Engineer: The target is a PDZ domain-containing protein from an Acidobacteriota bacterium, possibly just one domain of it, and the binder is a 70-residue minibinder.

Target sequence: MFHNLSRTIVVAALLAGAAAVHADDPKCSASARECEQRIRQMLSGRRFLGVTIEEQRPGGLVVKAITAKSPAERYGLKEGDRLIALNGRSLTQASAKEFKQILAGARADGKLWLIIWRRGAYRRVDAQLEPYTKEQIDKIIAAHLAESHTTTAGAQ

Starting binder sequence: MSKEYEEAKRFLEENAEDFKKMLRRSAKDFRSIINAILELSMSEEDKERFKELVYEEFKDVEGFEEFLKQ

The two are predicted to dock like this:
């Protein structure tokens, strides 16, 4: 009962990656306000693509979800696309870690070209990484604070 | 020739310069992509035709000998 029931909430997607950072953690000894400021500064200069990927066995990556109003959506990536290459680097046997590393290396100029496989055809997708909007950063912070227990003081 | 072979040929030729850059940088990455194309969409007969196409298009590109070794 306990382990199979309802942990779908944890899939709160792209934000779950920051779940290791807590306000009372030694790495996050800062207050909720200081943690928000740190996150805001970290994200303010960053660019993103907006995909959730699923690793395939024995390797490879498929687009599981597209973030609304993201570069991925605007430039035409779709759920179900198999990632073949990014900026001349093969993704056919890549892990999610490798993908993130290649993507981070592209952020300086923000330009991406992808090769994907979709419904029997290879497609080239030329995309541009874009900065987070203020609204996107606010949502990320709010989700982080909710998971880090600032809202659970005695009520939950 | 099948539609799958013609699609792979079209894609390779339309993006040939980017594939050449990839080969020069990493014969391993180039091989992985070529192998993925070979396995995704082609009959065995068309695979041999595609391999010949790759040879003719890339034989003079730096890194091709390393690609052949694997």
């Amino acid at each position: 009962m306990f382990h199979n029931l309802s942990r779908t909430i944890v899939v709160a997607a792209l934000l779950a990656g920051a779940a290791a950072v807590h306000a009372d953690d030694p790495k996050c000894s800062a207050s909720a306000r200081e943690c928000e400021q740190r996150i805001r500064q970290m994200l303010s200069g960053r660019r993103f693509l907006g995909v959730t990927i699923e690793e395939q066995r024995p390797g490879g990556l498929v687009v599981k979800a597209i973030t609304a109003k993201s570069p991925a959506e605007r430039y035409g990536l779709k759920e179900g696309d198999r990632l073949i290459a990014l900026n001349g680097r093969s993704l056919t046997q890549a892990s999610a870690k490798e993908f993130k590393q290649i993507l981070a290396g592209a952020r300086a100029d923000g330009k991406l070209w992808l090769i994907i496989w979709r419904r029997g055809a290879y497609r080239r997708v030329d995309a541009q990484l874009e900065p987070y909007t203020k609204e996107q950063i606010d949502k990320i912070i709010a989700a982080h604070l909710a998971e880090s227990h600032t809202t659970t003081a005695g009520a939950q | 020739m099948s539609k799958e072979y013609e699609e792979a040929k079209r894609f390779l030729e339309e993006n040939a310069e980017d594939f050449k850059k990839m080969l020069r940088r990493s014969a391993k990455d180039f091989r992985s992509i070529i192998n993925a194309i070979l396995e995704l969409s082609m009959s065995e007969e068309d695979k041999e035709r595609f391999k010949e196409l790759v040879y003719e298009e890339f034989k003079d590109v730096e890194g091709f000998e390393e690609f052949l070794k694997q």

Where is the site?

Analyst: It spans the target's strand residues I84, A85, W113, I115, W117 and A121 through R124, along with loop residues G88, R89, S90, T92 and G120. Substitutions are always in the binder, and any residue numbered above 70 is the target's. Every structure and every change in binding here comes from a computational model, and none is measured.

Engineer: The starting design is the first parent. What does E7M+F11V+I33K+L40F do to it?

Analyst: In the binder's first helix, E7 grazes the target's A121, and F11 rests on I115, Y122 and R123. I33, in the second helix, covers I84, A85 and S90, while L40, in the following loop, meets W117 and Y122. Predicted affinity is much lower, and no reliable pose emerges. Shrinking F11 or putting a charge against nonpolar I84 could each be costly, but the effects cannot be separated.

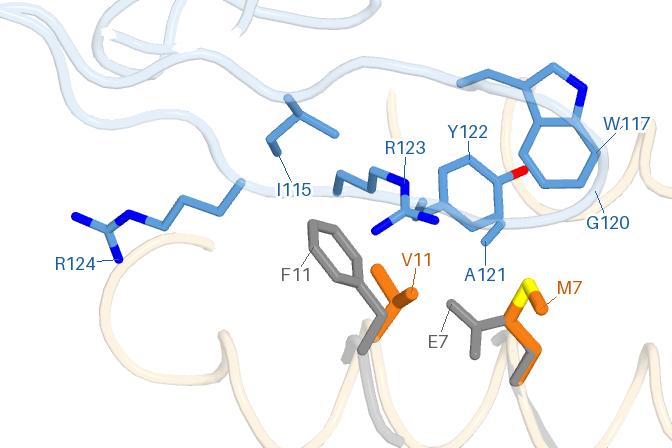
F11V and E7M laid onto the parent's pose near I115, A121, Y122 and R123, with old side chains gray, new ones orange and target residues blue. Here and below, any dashes link polar atoms that lie close in one sampled model; the text goes by what most predictions agree on, which may be fewer bonds.

Engineer: What about E7F+I37L?

Analyst: E7 has only that light touch on A121, and I37, in the second helix, lies against Y122. This variant has far lower predicted affinity. The model settles on no trustworthy pose, so contacts cannot say whether the new ring or the rebranched side chain is responsible.

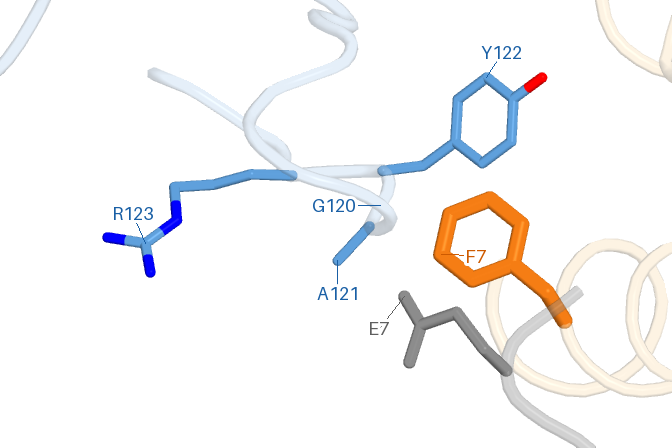
E7F beside the target's G120, A121, Y122 and R123.

Engineer: And R25L+L38I?

Analyst: The binder's R25 hydrogen-bonds to the backbone of G88 and lies against R89, positive charge beside positive charge. L38 makes no lasting target contact. Predicted affinity is higher, and this becomes the parent. L25 only brushes N87 and R89, and I38 stays off the target. Relief of repulsion plausibly outweighs the lost hydrogen bond and looser packing at I33 and L40, though neither substitution is tested alone.

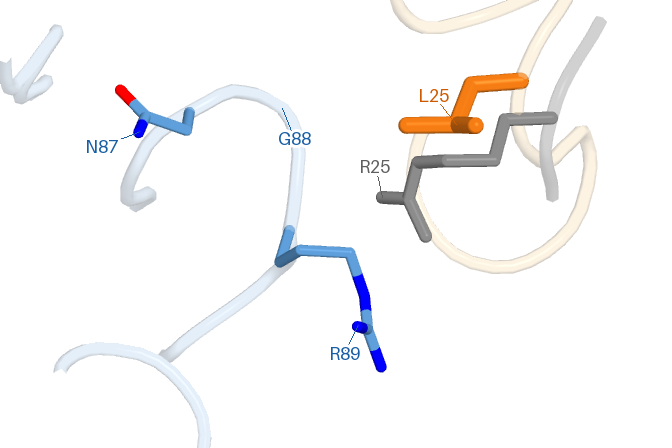
R25L near the target's N87, G88 and R89.

Engineer: How does S32A+I33F fare on that parent?

Analyst: The binder's S32 hydrogen-bonds to S90 and T92, and I33 sits on A85 and S90. The pair leaves predicted affinity much lower, with no dependable pose. Alanine lacks the hydroxyl for those bonds, and phenylalanine may be too bulky, so either could contribute.

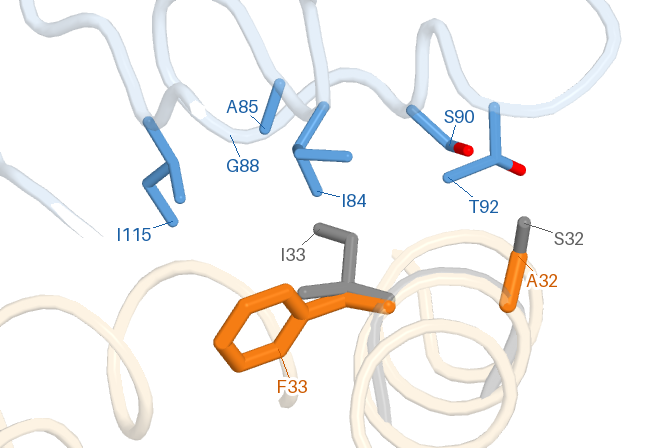
I33F and S32A laid onto the parent's pose, near I84, A85, S90 and T92.

Engineer: What happens with E7D+M22Q+D29H+A36T?

Analyst: E7 leans on A121, and M22, in the first helix, on G88 and W113. In the second helix, D29 contacts S90 and forms a salt bridge with R89, while A36 touches T92. Predicted affinity comes out lower. Q22 keeps its neighbors, and D7, H29 and T36 make hydrogen bonds to the Y122 backbone, R89 and T92, respectively. These may not repay the lost salt bridge or a more polar side chain against W113.

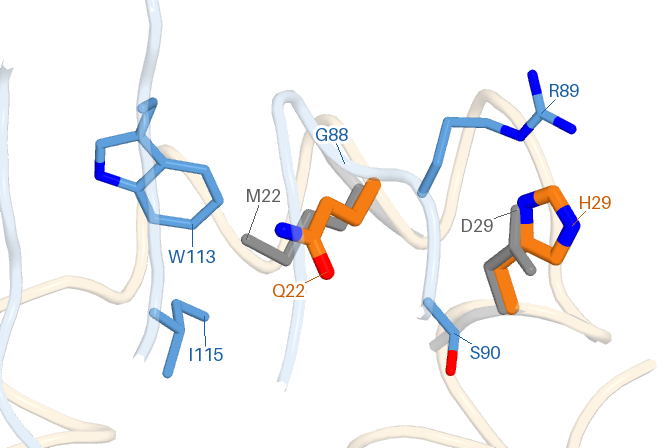
D29H and M22Q with the target's G88, R89, S90 and W113.

Engineer: What does A36S do alone?

Analyst: The alanine's methyl group rests on the target's T92. With serine, predicted affinity is lower. S36 still touches T92, but its hydroxyl finds no partner there, and serine is less favorable in a helix. Elsewhere, D29 gains a bond to the S90 backbone, while E7 leaves A121 and the I37 backbone loses a hydrogen bond to Y122.

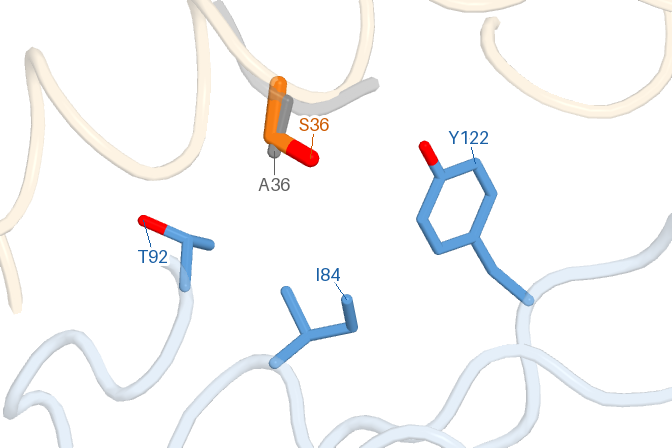
A36S near the target's I84, T92 and Y122.

Engineer: And D18Y+A36V?

Analyst: D18, in the first helix, lies against W113 and pairs its charge with R124; A36 touches T92. The result is lower predicted affinity. Y18 hardly reaches W113, V36 adds no new partner, and the binder's S41 trades contact with W117 for a hydrogen bond to Y122. Losing the R124 salt bridge is a plausible cost, though valine also suits helices poorly.

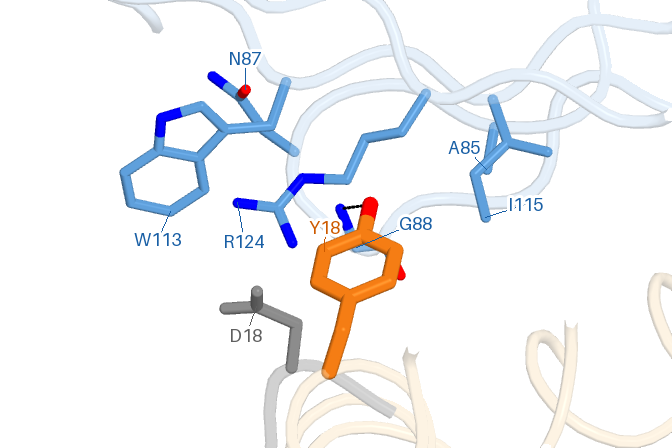
D18Y beside the target's W113, I115 and R124.

Engineer: What comes of E7D+N15D+D29L+L40A?

Analyst: In the parent, E7 touches A121, N15 hydrogen-bonds to R124, D29 pairs with R89, and L40 skims R82, I84, W117 and Y122. Predicted affinity is far lower, and the binder shifts position. D7 now meets N87 and W113, D15 bonds to S90, L29 lands on W117, and A40 has no stable contact. F11, F19 and M22 all lose packing, which suggests the original arrangement has lost its anchors.

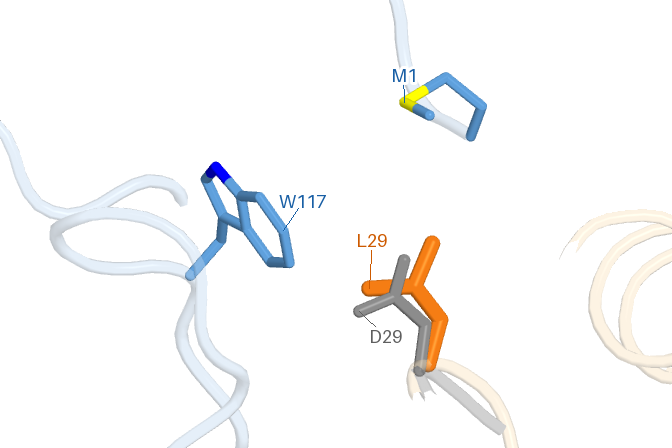
D29L with the old binder laid onto the new pose, near the target's M1 and W117.

Engineer: What about I33Y by itself?

Analyst: I33 sits against the target's A85 and S90. Tyrosine gives lower predicted affinity. It reaches widely, across A85 through G88, W113 and I115, and hydrogen-bonds to the backbones of N87 and W113. However, the binder's F19 comes off I115, M22 off G88, and D29 no longer packs against R89. The large ring seems to win its contacts by displacing its neighbors.

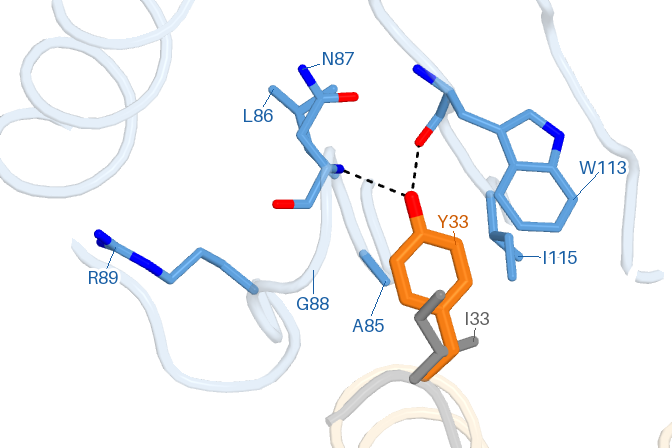
I33Y with the old binder laid onto the new pose, near A85, N87, G88, W113 and I115.

Engineer: How does D29E compare with the parent?

Analyst: D29 contacts R89 and S90 and makes the salt bridge to R89. Predicted affinity is lower with glutamate. E29 keeps the bridge and bonds to the S90 backbone, but no longer packs against S90. Charge alone seems insufficient; the shorter, less flexible aspartate probably fits this loop more closely.

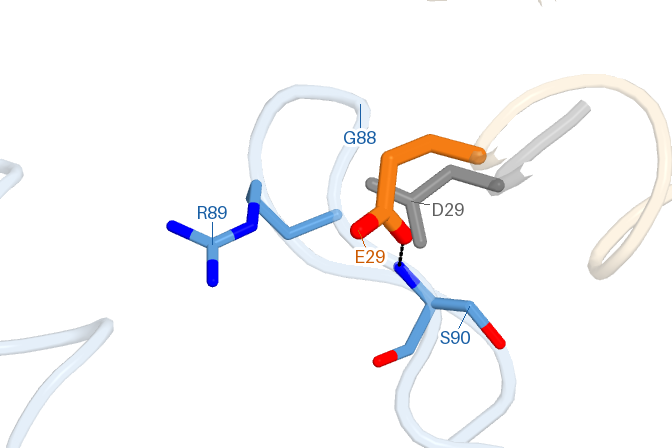
D29E against the target's G88, R89 and S90.

Engineer: And S32R+L40E?

Analyst: S32 supplies hydrogen bonds to S90 and T92, and L40 lightly touches the patch around W117. Here predicted affinity is much lower. R32 merely lies against S90. E40 gains a salt bridge with R82, but S41 leaves W117 and the I37 backbone bond to Y122 disappears. The new charge pair apparently cannot cover those losses and the missing serine bonds.

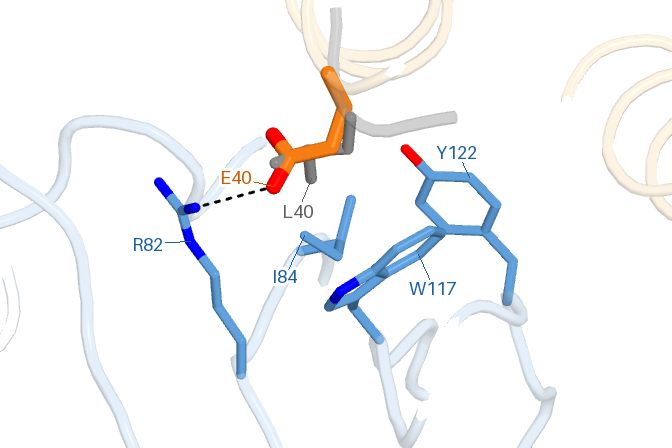
L40E among the target's R82, I84, W117 and Y122.

Engineer: What does I37M do?

Analyst: I37 packs against the target's Y122 and hydrogen-bonds to it through the binder's backbone. Methionine brings higher predicted affinity and is carried into the new parent. M37 keeps both interactions, while I33 regains I84, L40 settles on W117, and D29 bonds to the S90 backbone. A flexible, unbranched side chain may let the whole helix seat better.

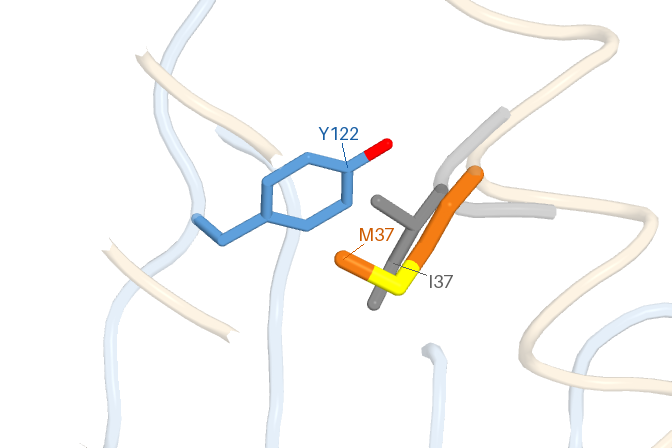
I37M beside the target's Y122.

Engineer: What about D29S on this parent?

Analyst: D29 now has the R89 salt bridge, packing on R89 and S90, and the bond to the S90 backbone. With serine there, predicted affinity is lower. S29 touches only G88, and the binder's S32 loses its bond to S90. This suggests that aspartate holds the target's loop and helps position its own neighbor.

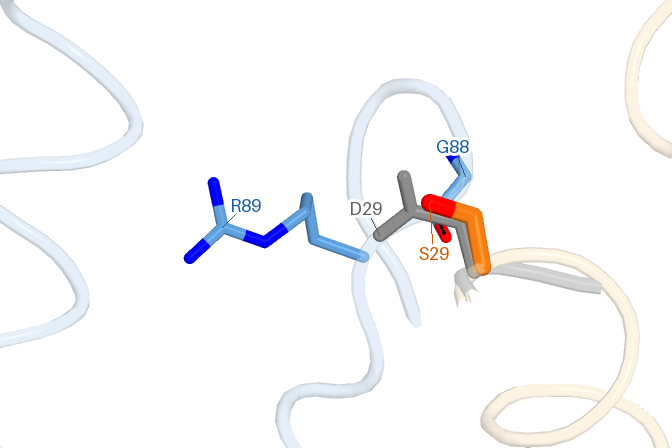
D29S with the old binder laid onto the new pose, near G88 and R89.

Engineer: How does E7R+N15D turn out?

Analyst: E7 touches A121 and bonds to the Y122 backbone, and N15 bonds to R124. Predicted affinity ends up far lower. R7 bonds to the G120 backbone instead, and D15 forms a salt bridge with R124. Those contacts do not explain so large a loss, although reversing the charge at position 7 beside an arginine-rich strand may contribute.

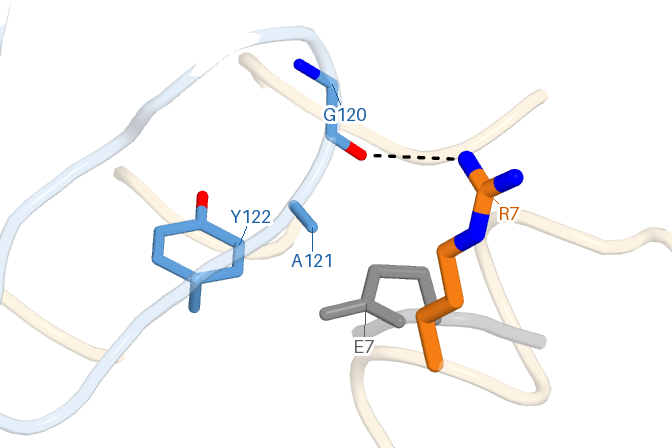
E7R near the target's G120, A121 and Y122.

Engineer: And M22W+D29Y+A36Y+L40T?

Analyst: M22 rests on G88 and W113, D29 holds R89 and S90, A36 touches T92, and L40 meets R82 and W117. The combination has much lower predicted affinity. W22 adds N87 and I115, and Y36 spreads over R82, I84, T92 and Y122. But Y29 offers R89 a hydrogen bond in place of the salt bridge, T40 loses touch, I33 leaves I84, and the M37 backbone bond goes. The added bulk may prevent close seating.

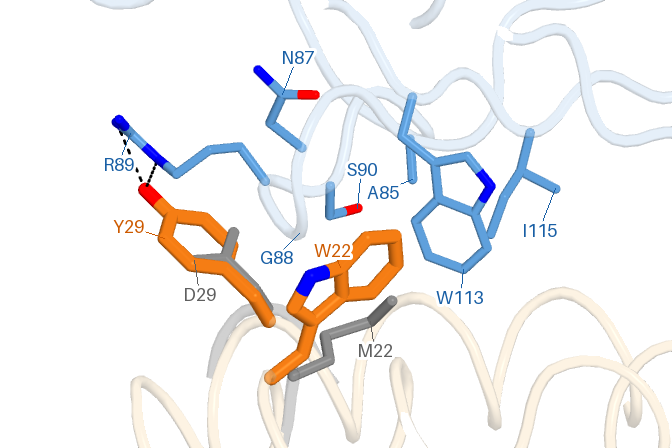
M22W and D29Y with the target's N87, G88, R89, S90, W113 and I115.

Engineer: What does K21Q+I33V+N35D+A36H do?

Analyst: The binder's K21 and N35 have no consistent target contact. I33 covers I84, A85 and S90, and A36 touches only T92. Predicted affinity is higher, so this variant becomes the parent. Q21 and D35 stay clear of the target, and V33 keeps I84 and S90. H36 reaches I84, T92 and Y122, with a hydrogen bond to Y122, and L40 trades R82 for Y122. A compact polar ring plausibly suits this partly polar surface, but no substitution can be credited alone.

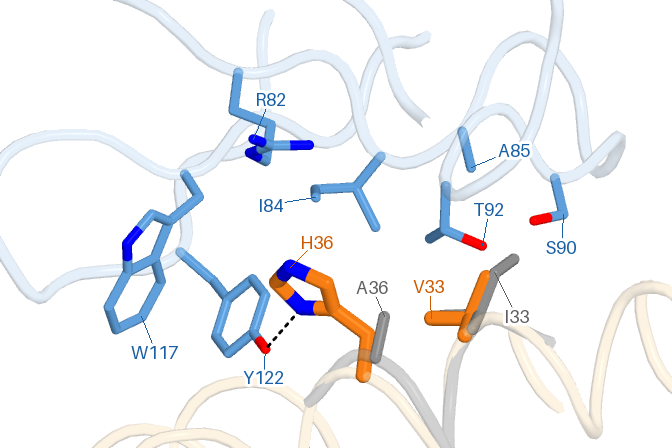
I33V and A36H near the target's I84, A85, S90, T92 and Y122.

Engineer: What about D29H+H36W+M37L+L40I?

Analyst: D29 pairs with R89, H36 bonds to Y122, M37 lies against Y122, and L40 covers W117 and Y122. Predicted affinity is lower. H29 keeps the S90 backbone bond without the salt bridge, and W36 extends to R82 but makes no bond to Y122. L37 stays on Y122, I40 only skims its partners, and N15 lets go of R124. Extra ring surface probably fails to replace the lost polar interactions.

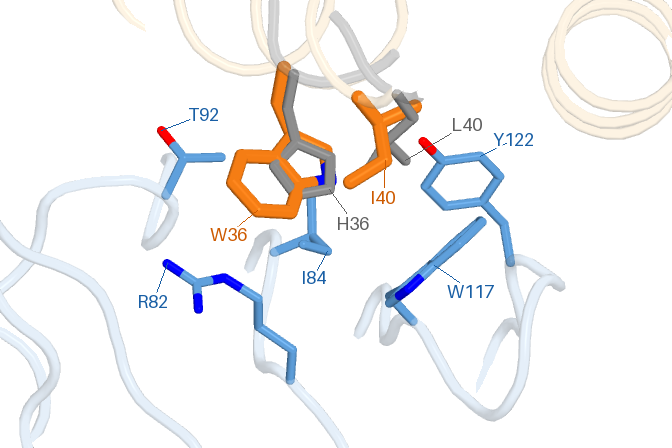
H36W and L40I near the target's R82, I84, T92, W117 and Y122.

Engineer: Which design is best overall?

Analyst: The one carrying K21Q+R25L+I33V+N35D+A36H+I37M+L38I. Its predicted affinity is much higher than the starting design's, and its interface is modelled with confidence.

Final binder sequence: MSKEYEEAKRFLEENAEDFKQMLRLSAKDFRSVIDHMIELSMSEEDKERFKELVYEEFKDVEGFEEFLKQ

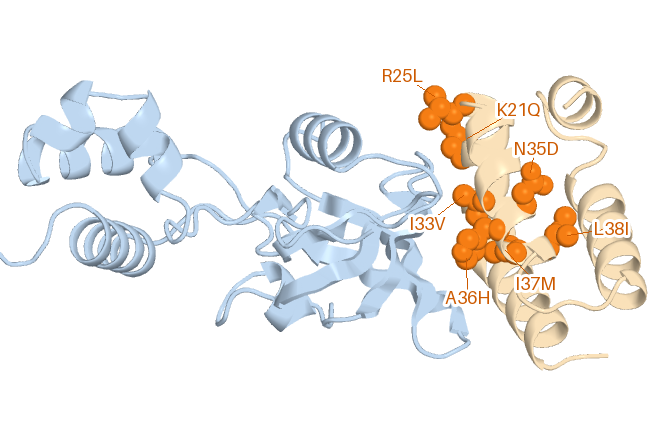
The whole final complex, with the target pale blue, the binder pale orange and side chains that differ from the start as orange spheres.

Engineer: So what does this target want from a binder?

Analyst: The predictions favor nonpolar packing bordered by well-fitted polar groups. In the binder's first helix, F11 and F19 cover the target's I115, and M22 meets G88. N15 and the acidic D18 engage R124, while E7 and R10 bond to the Y122 backbone. An uncharged residue at position 25 appears preferable beside R89.

In the second helix, they favor aspartate at 29 for R89, serine at 32 for S90 and T92, and a modest aliphatic residue at 33 for I84. Histidine at 36, methionine at 37 and the loop's leucine at 40 gather around Y122, with L40 also covering W117.

Single substitutions argue against lengthening or neutralizing D29, tyrosine at 33 and serine at 36. Combined ones caution, less directly, against losing the S32 hydroxyl or the D18 charge, replacing L40, and adding several large rings at once. New contacts often accompany lower predicted affinity when they come at the expense of existing ones.